The target is a bacterial DUF1801 domain-containing protein.

Target sequence: MAMKKSVESVSDYISAAPAWARPILRELRRVIRTAAPKAKESISYQMPYYALDGRVAYFGAYQAHCSFHWISSEDKREFSNVLAKARVVGSTLQIPKGEKVPTTLIRRIVQAHVRRNLAKKKK

Starting nanobody binder, numbered sequentially along the chain: QVQLQESGGGLVQAGGSLRLSCVASGRTSSNSARVWFRQAPGKERKFVAAIDSRGTMYAESVKGRFTISRDNAKNTVHLQMNSLKPEDTAVYYCHSYNGYTLEEYWGKGTQVTVSS

Folding the sequences together gives this model.
Amino acid sequence: MAMKKSVESVSDYISAAPAWARPILRELRRVIRTAAPKAKESISYQMPYYALDGRVAYFGAYQAHCSFHWISSEDKREFSNVLAKARVVGSTLQIPKGEKVPTTLIRRIVQAHVRRNLAKKKK
Amino acid sequence: QVQLQESGGGLVQAGGSLRLSCVASGRTSSNSARVWFRQAPGKERKFVAAIDSRGTMYAESVKGRFTISRDNAKNTVHLQMNSLKPEDTAVYYCHSYNGYTLEEYWGKGTQVTVSS
């Protein structure tokens, strides 16, 4: 079902998403907010976005999957074993329709982004 | 259906400039977000710059050197690339995401080569 109006908040984005996507999007939002409670939540690039001293995460829905963006080169080095078993396409972790959110992996990646952003700010 | 066409790539010496264009055709929205990515040989595709109705965003490696802009009347997004370095050598891809239909589109890319 196509969205009818401009999306101004992550709540609006999730509410307007297809029924299959809503539980996945809600879980992604929950994990990111828990891992980065001080991050600012907004809509950027027409999808949910989180910033804290720099970019933390994007996520969004597509026709047949949801995605967590993005997986950096540093993430690929730090989490290589777990990422090798995940559905990573380029810099995107995909969660197909009907599949579970890899909650622990996403939490760890978000925490790593926050830590690296803070380290860059102090230098 | 949306089709994205990049242009403006080429060969340039370090320190030079190029201006990339991405024209959207088909069933488009003037408010759709547009993003430039780049991919060097043997490397992953990386974010370069984005523009939407709320503003612009840049990768740290290009801040101060690249400027993204939008001409909504022509459904075109530009990437002005100044002070080019050999590290900027890549295929540059235009990407569009529609948050209403949940569709994404990619252009075929335009090669940028920066010689030392």

All structures and binding outcomes here are computed predictions rather than measurements.

## Trial 1: S32Y, S53R, R54K, L102G

In the starting binder, our first template, S32 grazes target Q46 and S53 has no consistent partner. R54 forms a salt bridge with target E8 and a hydrogen bond to the I43 backbone, while L102 rests on target P18, A61 and Y62. Do S32Y, S53R, R54K and L102G together disrupt association?

Prediction: Yes, association weakens, and the variant has no reliable pose. Losing the leucine's hydrophobic contact may contribute, but no single mutation can be blamed.

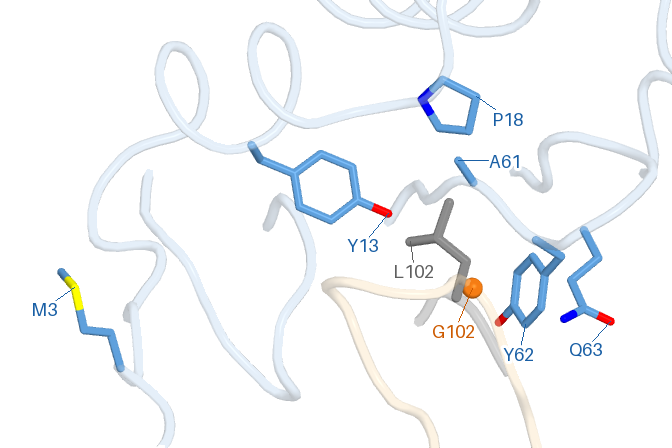
L102G near target P18, A61 and Y62, with the old side chain gray, the new residue orange and target residues blue. These views use one predicted model apiece and draw its polar contacts as dashes; the text counts only contacts that most of the models share.

## Trial 2: Y97W

Binder Y97, in CDR3, lies against target Y45, Q46, M47 and Y62 and hydrogen-bonds to Y13 and the A61 backbone. Should I prioritize Y97W?

Prediction: No, modelled binding falls sharply, with no dependable pose. Tryptophan is bulkier and lacks the hydroxyl, so it probably matches neither the pocket's shape nor its polar partners.

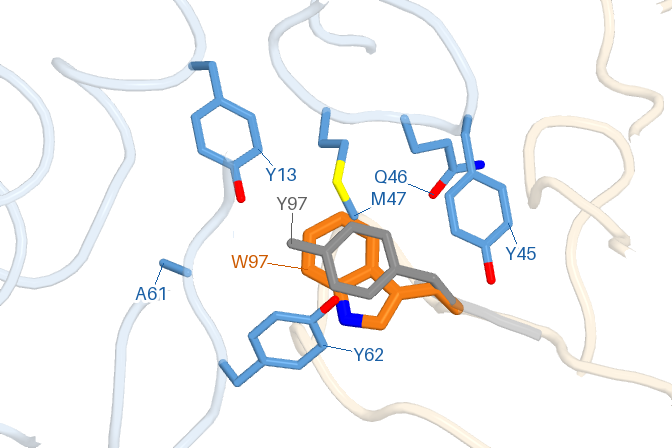
Y97W, overlaid on the template's pose, among target Y13, Y45, M47 and Y62.

## Trial 3: A50L

Binder A50, in CDR2, makes no lasting contact with the target. Does A50L cost us any binding?

Prediction: No, it brings a large gain and becomes the template. L50 reaches target Y45, probably filling space beside the ring that alanine leaves empty. Binder D52 also gains a hydrogen bond to target S44, while binder N31 loses its backbone bond to target Q46.

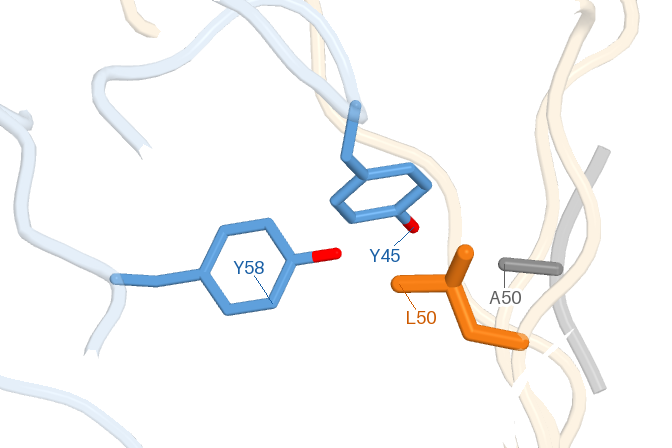
A50L beside target Y45 and Y58.

## Trial 4: N98I

Binder N98, in CDR3, only brushes target Q46. Is binding lower or higher after N98I?

Prediction: Lower, so the template stays. Isoleucine brushes the same residue, and the contacts do not explain the drop.

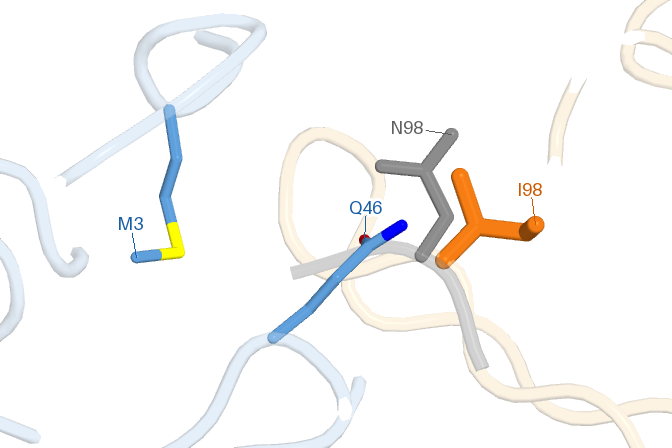
N98I near target M3 and Q46.

## Trial 5: V35I, S96N, L102Y, E103I

Binder V35 rests on target Y45, which S96 only skims. In CDR3, L102 lies on target P18, A61 and Y62, and E103 hardly meets target Q63. Is the variant with V35I, S96N, L102Y and E103I predicted to bind more strongly?

Prediction: Yes, it appears stronger, and all four mutations enter the template. Y102 spreads over target Y13, A16, A17, P18 and A61, hydrogen-bonding to the Y13 and A17 backbones. I35 adds a backbone bond to target Y45, I103 settles against target Q63, and N96 remains peripheral.

Elsewhere, binder N31 and G99 gain hydrogen bonds to target Q46 and S6 respectively, while binder Y100 gives up its contact with S6 and its bond to V7. Broader packing plausibly helps, but the credit belongs to the set.

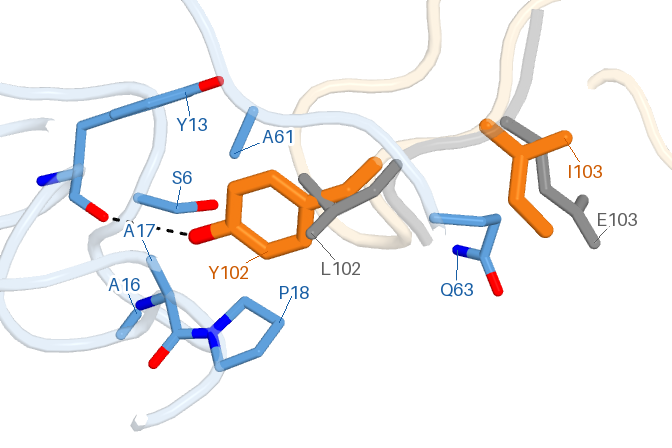
L102Y and E103I with target Y13, A17, P18, A61 and Q63.

## Trial 6: D52I

Binder D52, in CDR2, hydrogen-bonds to target S44 and the Y45 backbone. I'm planning to introduce D52I. What happens to binding?

Prediction: It decreases steeply, no convincing pose emerges, and the mutation is dropped. Isoleucine's side chain cannot hydrogen-bond, which likely leaves these polar target groups without a partner.

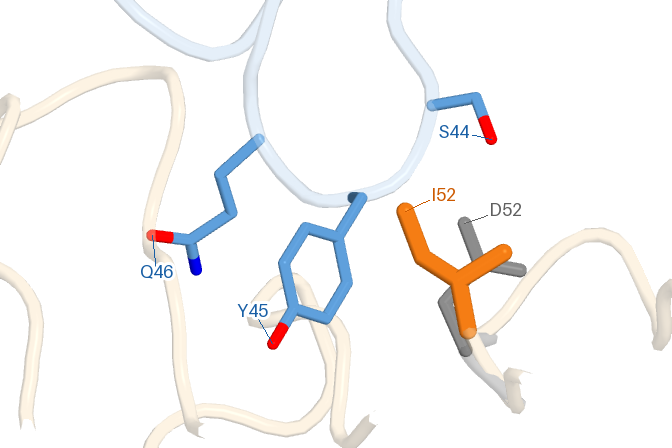
D52I, overlaid on the template's pose, by target S44, Y45 and Q46.

## Trial 7: G99D

The backbone of binder G99, in CDR3, hydrogen-bonds to target S6 and Q46. Does G99D disrupt association?

Prediction: Yes, severely, and the variant finds no reliable pose. Glycine lets a backbone approach closely and bend in unusual ways, and an added side chain may prevent either.

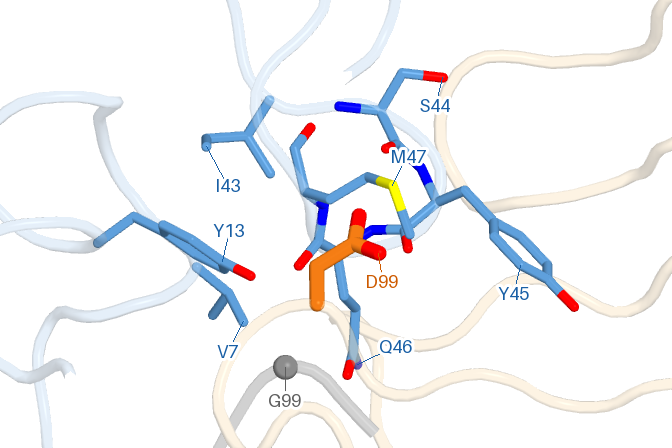
G99D, overlaid on the template's pose, near target V7, Y13, I43 and Q46.

## Trial 8: G99Q

The template retains G99 and its backbone bonds to target S6 and Q46. Should I prioritize the uncharged alternative G99Q?

Prediction: No, expected binding again falls a long way, without a trustworthy pose. Since neutral glutamine fares as poorly as aspartate, crowding or loop geometry is a likelier cause than charge.

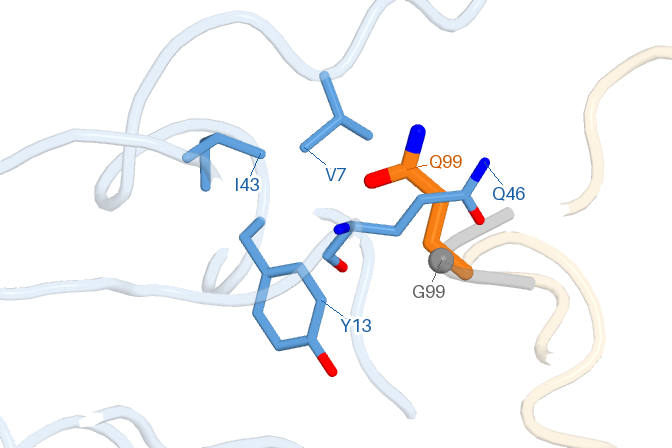
G99Q near target V7, Y13, I43 and Q46.

## Trial 9: Y97H

Binder Y97 still sits among target Y45, Q46, M47 and Y62, bonded to Y13 and the A61 backbone. Does Y97H cost us any binding?

Prediction: Yes, a great deal, and the pose becomes uncertain. Histidine is aromatic but shorter, and probably cannot reach the partners of the tyrosine hydroxyl. The template keeps Y97.

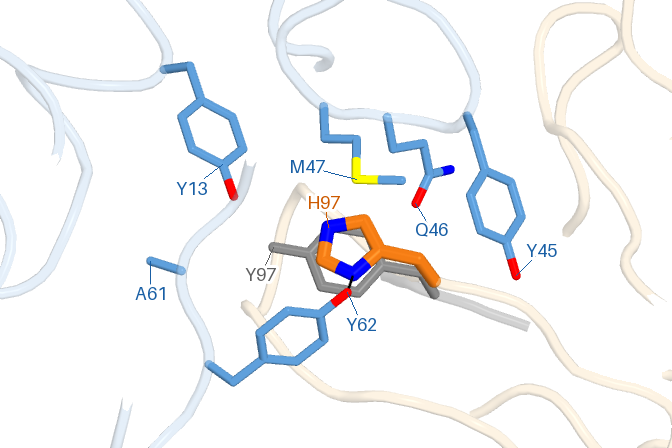
Y97H among target Y13, Y45, A61 and Y62.

## Trial 10: Y100L

Binder Y100, in CDR3, leans on M3, K4 and V7 near the target's N-terminus. Is binding lower or higher after Y100L?

Prediction: Neither; it is essentially the same, and Y100 stays. Leucine contacts target K5, S6 and V7 instead, while binder G99 loses its bond to S6. This edge of the interface seems able to accommodate either side chain.

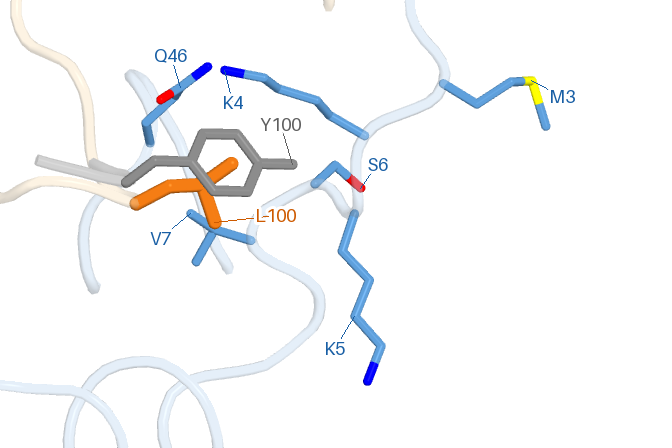
Y100L alongside target M3, K4, K5, S6 and V7.

## Trial 11: A33N

Binder A33, in CDR1, touches target Y45. Is the A33N variant predicted to bind more strongly?

Prediction: Yes, it appears to, and it becomes the template. N33 still touches target Y45, and the new contacts arise in the binder's framework. The R45 backbone bonds to target S91, K46 bonds to target S73, and F47 meets target R55. Asparagine may subtly alter how the nanobody sits, though its own contacts do not explain the gain.

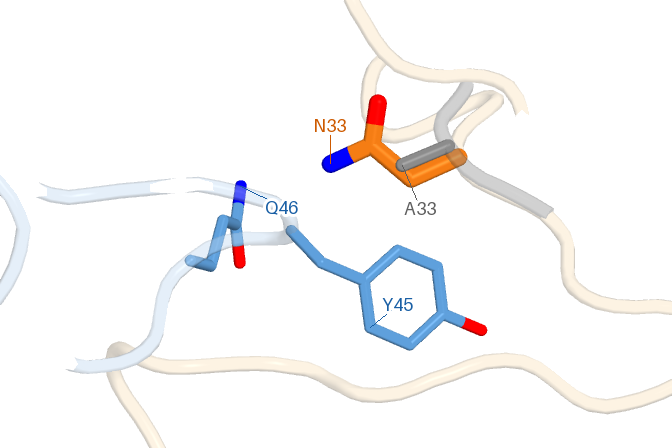
A33N next to target Y45 and Q46.

## Trial 12: Y102G

Binder Y102 covers target Y13, A16, A17, P18 and A61 and bonds to the Y13 and A17 backbones. I'm planning to introduce Y102G. What happens to binding?

Prediction: It decreases, so Y102 is retained. Glycine only skims target A61, Y62 and Q63, and a new backbone bond from binder T101 to Q63 does not compensate. This largely nonpolar patch seems to need a substantial side chain, although the trial does not compare tyrosine with the original leucine.

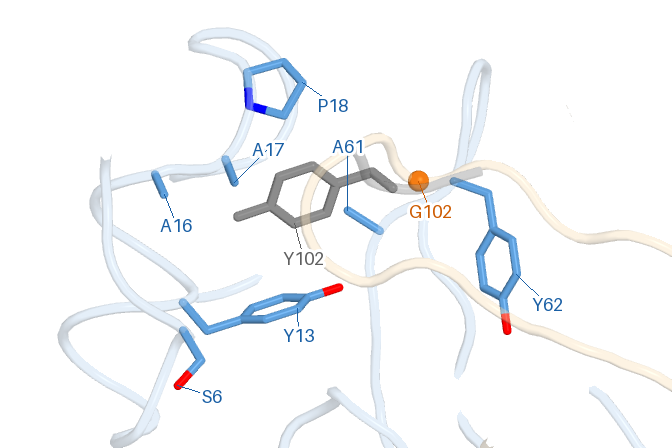
Y102G by target Y13, A16, A17, P18 and A61.

## Trial 13: Y97H with N33 present

With N33 in the template, binder Y97 keeps its packing and its bonds to target Y13 and A61. Does Y97H disrupt association in this setting?

Prediction: Yes, greatly, and it is not adopted. H97 lies against target Y45, M47 and Y62 and makes a backbone bond to Y45, but the bonds to Y13 and A61 disappear. Binder I35 loses its bond to target Y45, while binder Y102 gains one to the target A16 backbone. A ring alone seems insufficient without tyrosine's reach and hydroxyl.

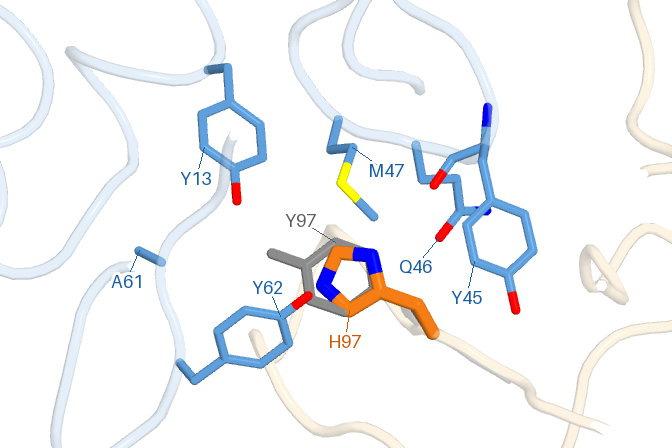
Y97H with target Y13, Y45, M47, A61 and Y62.

## Trial 14: D52K

Binder D52 continues to hydrogen-bond to target S44 and the Y45 backbone. Should I prioritize D52K?

Prediction: No, computed binding falls. Lysine only grazes those residues, and binder R45, K46 and M57 lose their contacts with target S91, S73 and Y49, respectively. A long, positive side chain probably cannot replace a short hydrogen-bond acceptor here.

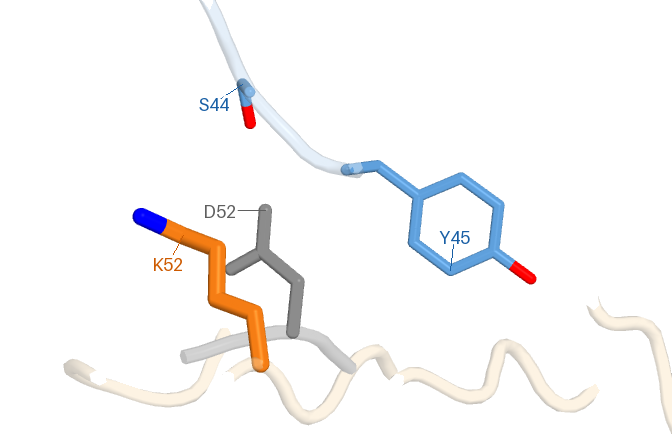
D52K beside target S44 and Y45.

## Trial 15: R54N

In the current template, binder R54 in CDR2 hydrogen-bonds to the backbone of target I43. Does R54N cost us any binding?

Prediction: No, binding holds about level, and the template keeps R54. Asparagine makes only faint contact with I43, while binder T101 gains a backbone bond to target Q63. The arginine's bond appears dispensable or easily offset.

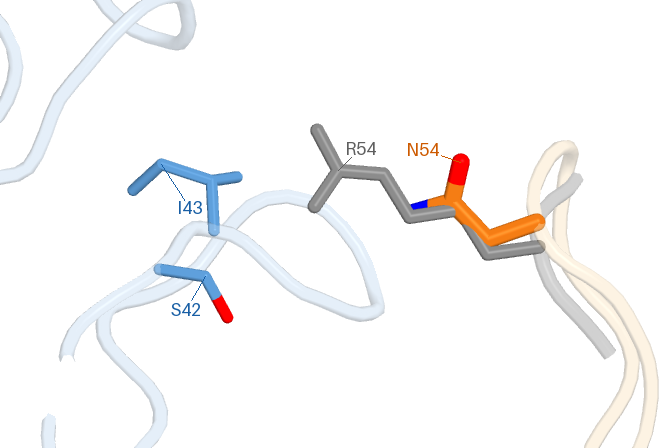
R54N near target S42 and I43.

## Trial 16: D52Y

Binder D52 remains bonded to target S44 and the Y45 backbone. Is binding lower or higher after D52Y?

Prediction: Lower, so D52 stays. Tyrosine rests against S44 without the hydrogen bonds, and binder R45, K46 and F47 let go of target S91, S73 and R55. As with isoleucine and lysine, the likely problem is losing aspartate's compact polar fit.

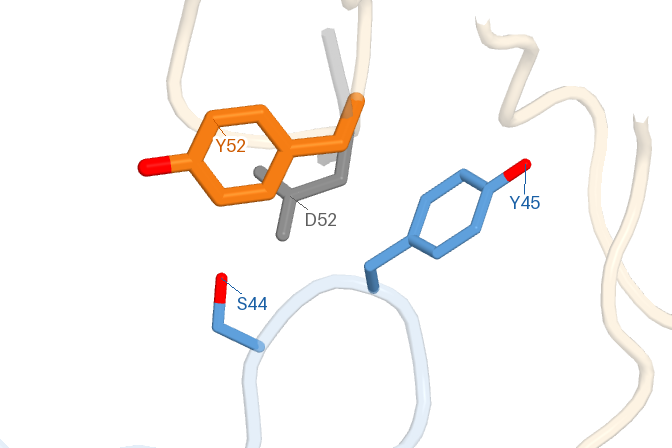
D52Y beside target S44 and Y45.

## Trial 17: N33L

Binder N33 sits against target Y45. Is the N33L variant predicted to bind more strongly?

Prediction: No, it appears much weaker and is set aside. Leucine still touches target Y45, but binder I35 loses both its packing and its bond there, and binder N31 loses its bond to target Q46. Binder F47 gains contact with target W70. Since alanine and asparagine both fare better, leucine's nonpolar bulk may displace its neighbors.

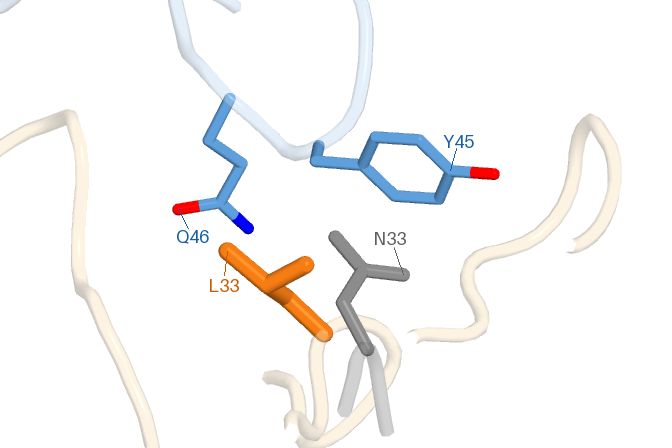
N33L next to target Y45 and Q46.

## Trial 18: I103V

Binder I103, in CDR3, lies against target Q63. I'm planning to introduce I103V. What happens to binding?

Prediction: It stays about the same, and the template is unchanged. Valine keeps the Q63 contact, suggesting that isoleucine's extra carbon adds little.

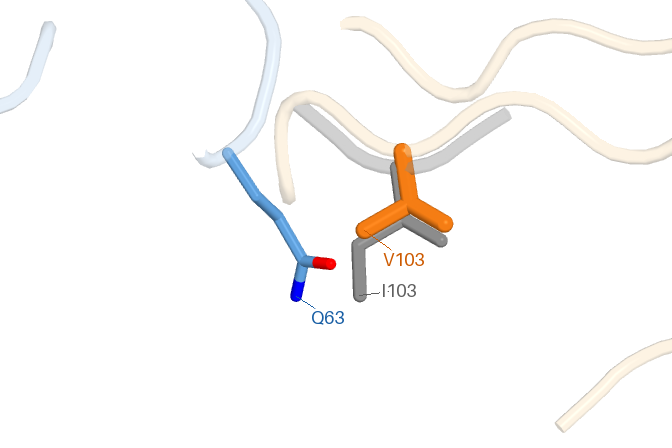
I103V against target Q63.

## What does this target want from a binder?

The best design comes from trial 11 and carries A33N, V35I, A50L, S96N, L102Y and E103I. It has a confidently modelled interface and is predicted to bind far better than the starting nanobody.

Final sequence: QVQLQESGGGLVQAGGSLRLSCVASGRTSSNSNRIWFRQAPGKERKFVALIDSRGTMYAESVKGRFTISRDNAKNTVHLQMNSLKPEDTAVYYCHNYNGYTYIEYWGKGTQVTVSS

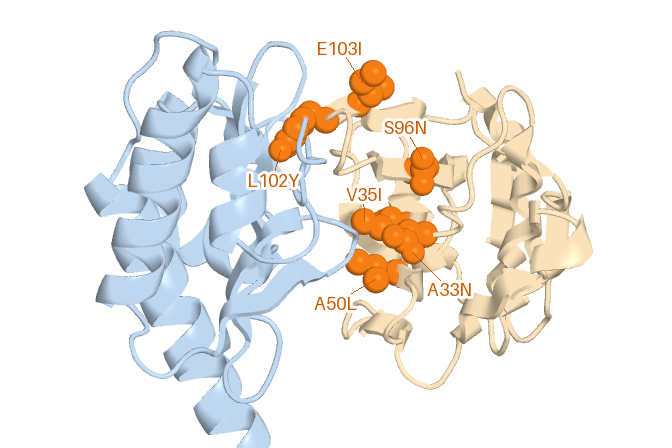
The final complex, with the target pale blue, the binder pale orange and side chains that differ from the start as orange spheres.

The predictions favor a binder that closely surrounds target Y45, here with N33, I35, L50, H95 and Y97. Leucine at binder position 50 gives the largest gain from a single mutation, while position 33 does best with asparagine among the residues tried.

They also favor tyrosine at binder position 97 for packing and bonds to target Y13 and A61, aspartate at 52 for bonds to target S44 and Y45, and glycine at 99 for a close backbone approach. Position 102 wants a sizeable side chain over the patch around target P18, which tyrosine supplies. Framework contacts with target R55, S73 and S91 accompany better predicted binding but are not tested directly.

Binder positions 54, 100 and 103 tolerate the substitutions tried. The predictions argue against tryptophan or histidine at 97, aspartate or glutamine at 99, and isoleucine, lysine or tyrosine at 52. They likewise disfavor leucine at 33, isoleucine at 98 and glycine at 102.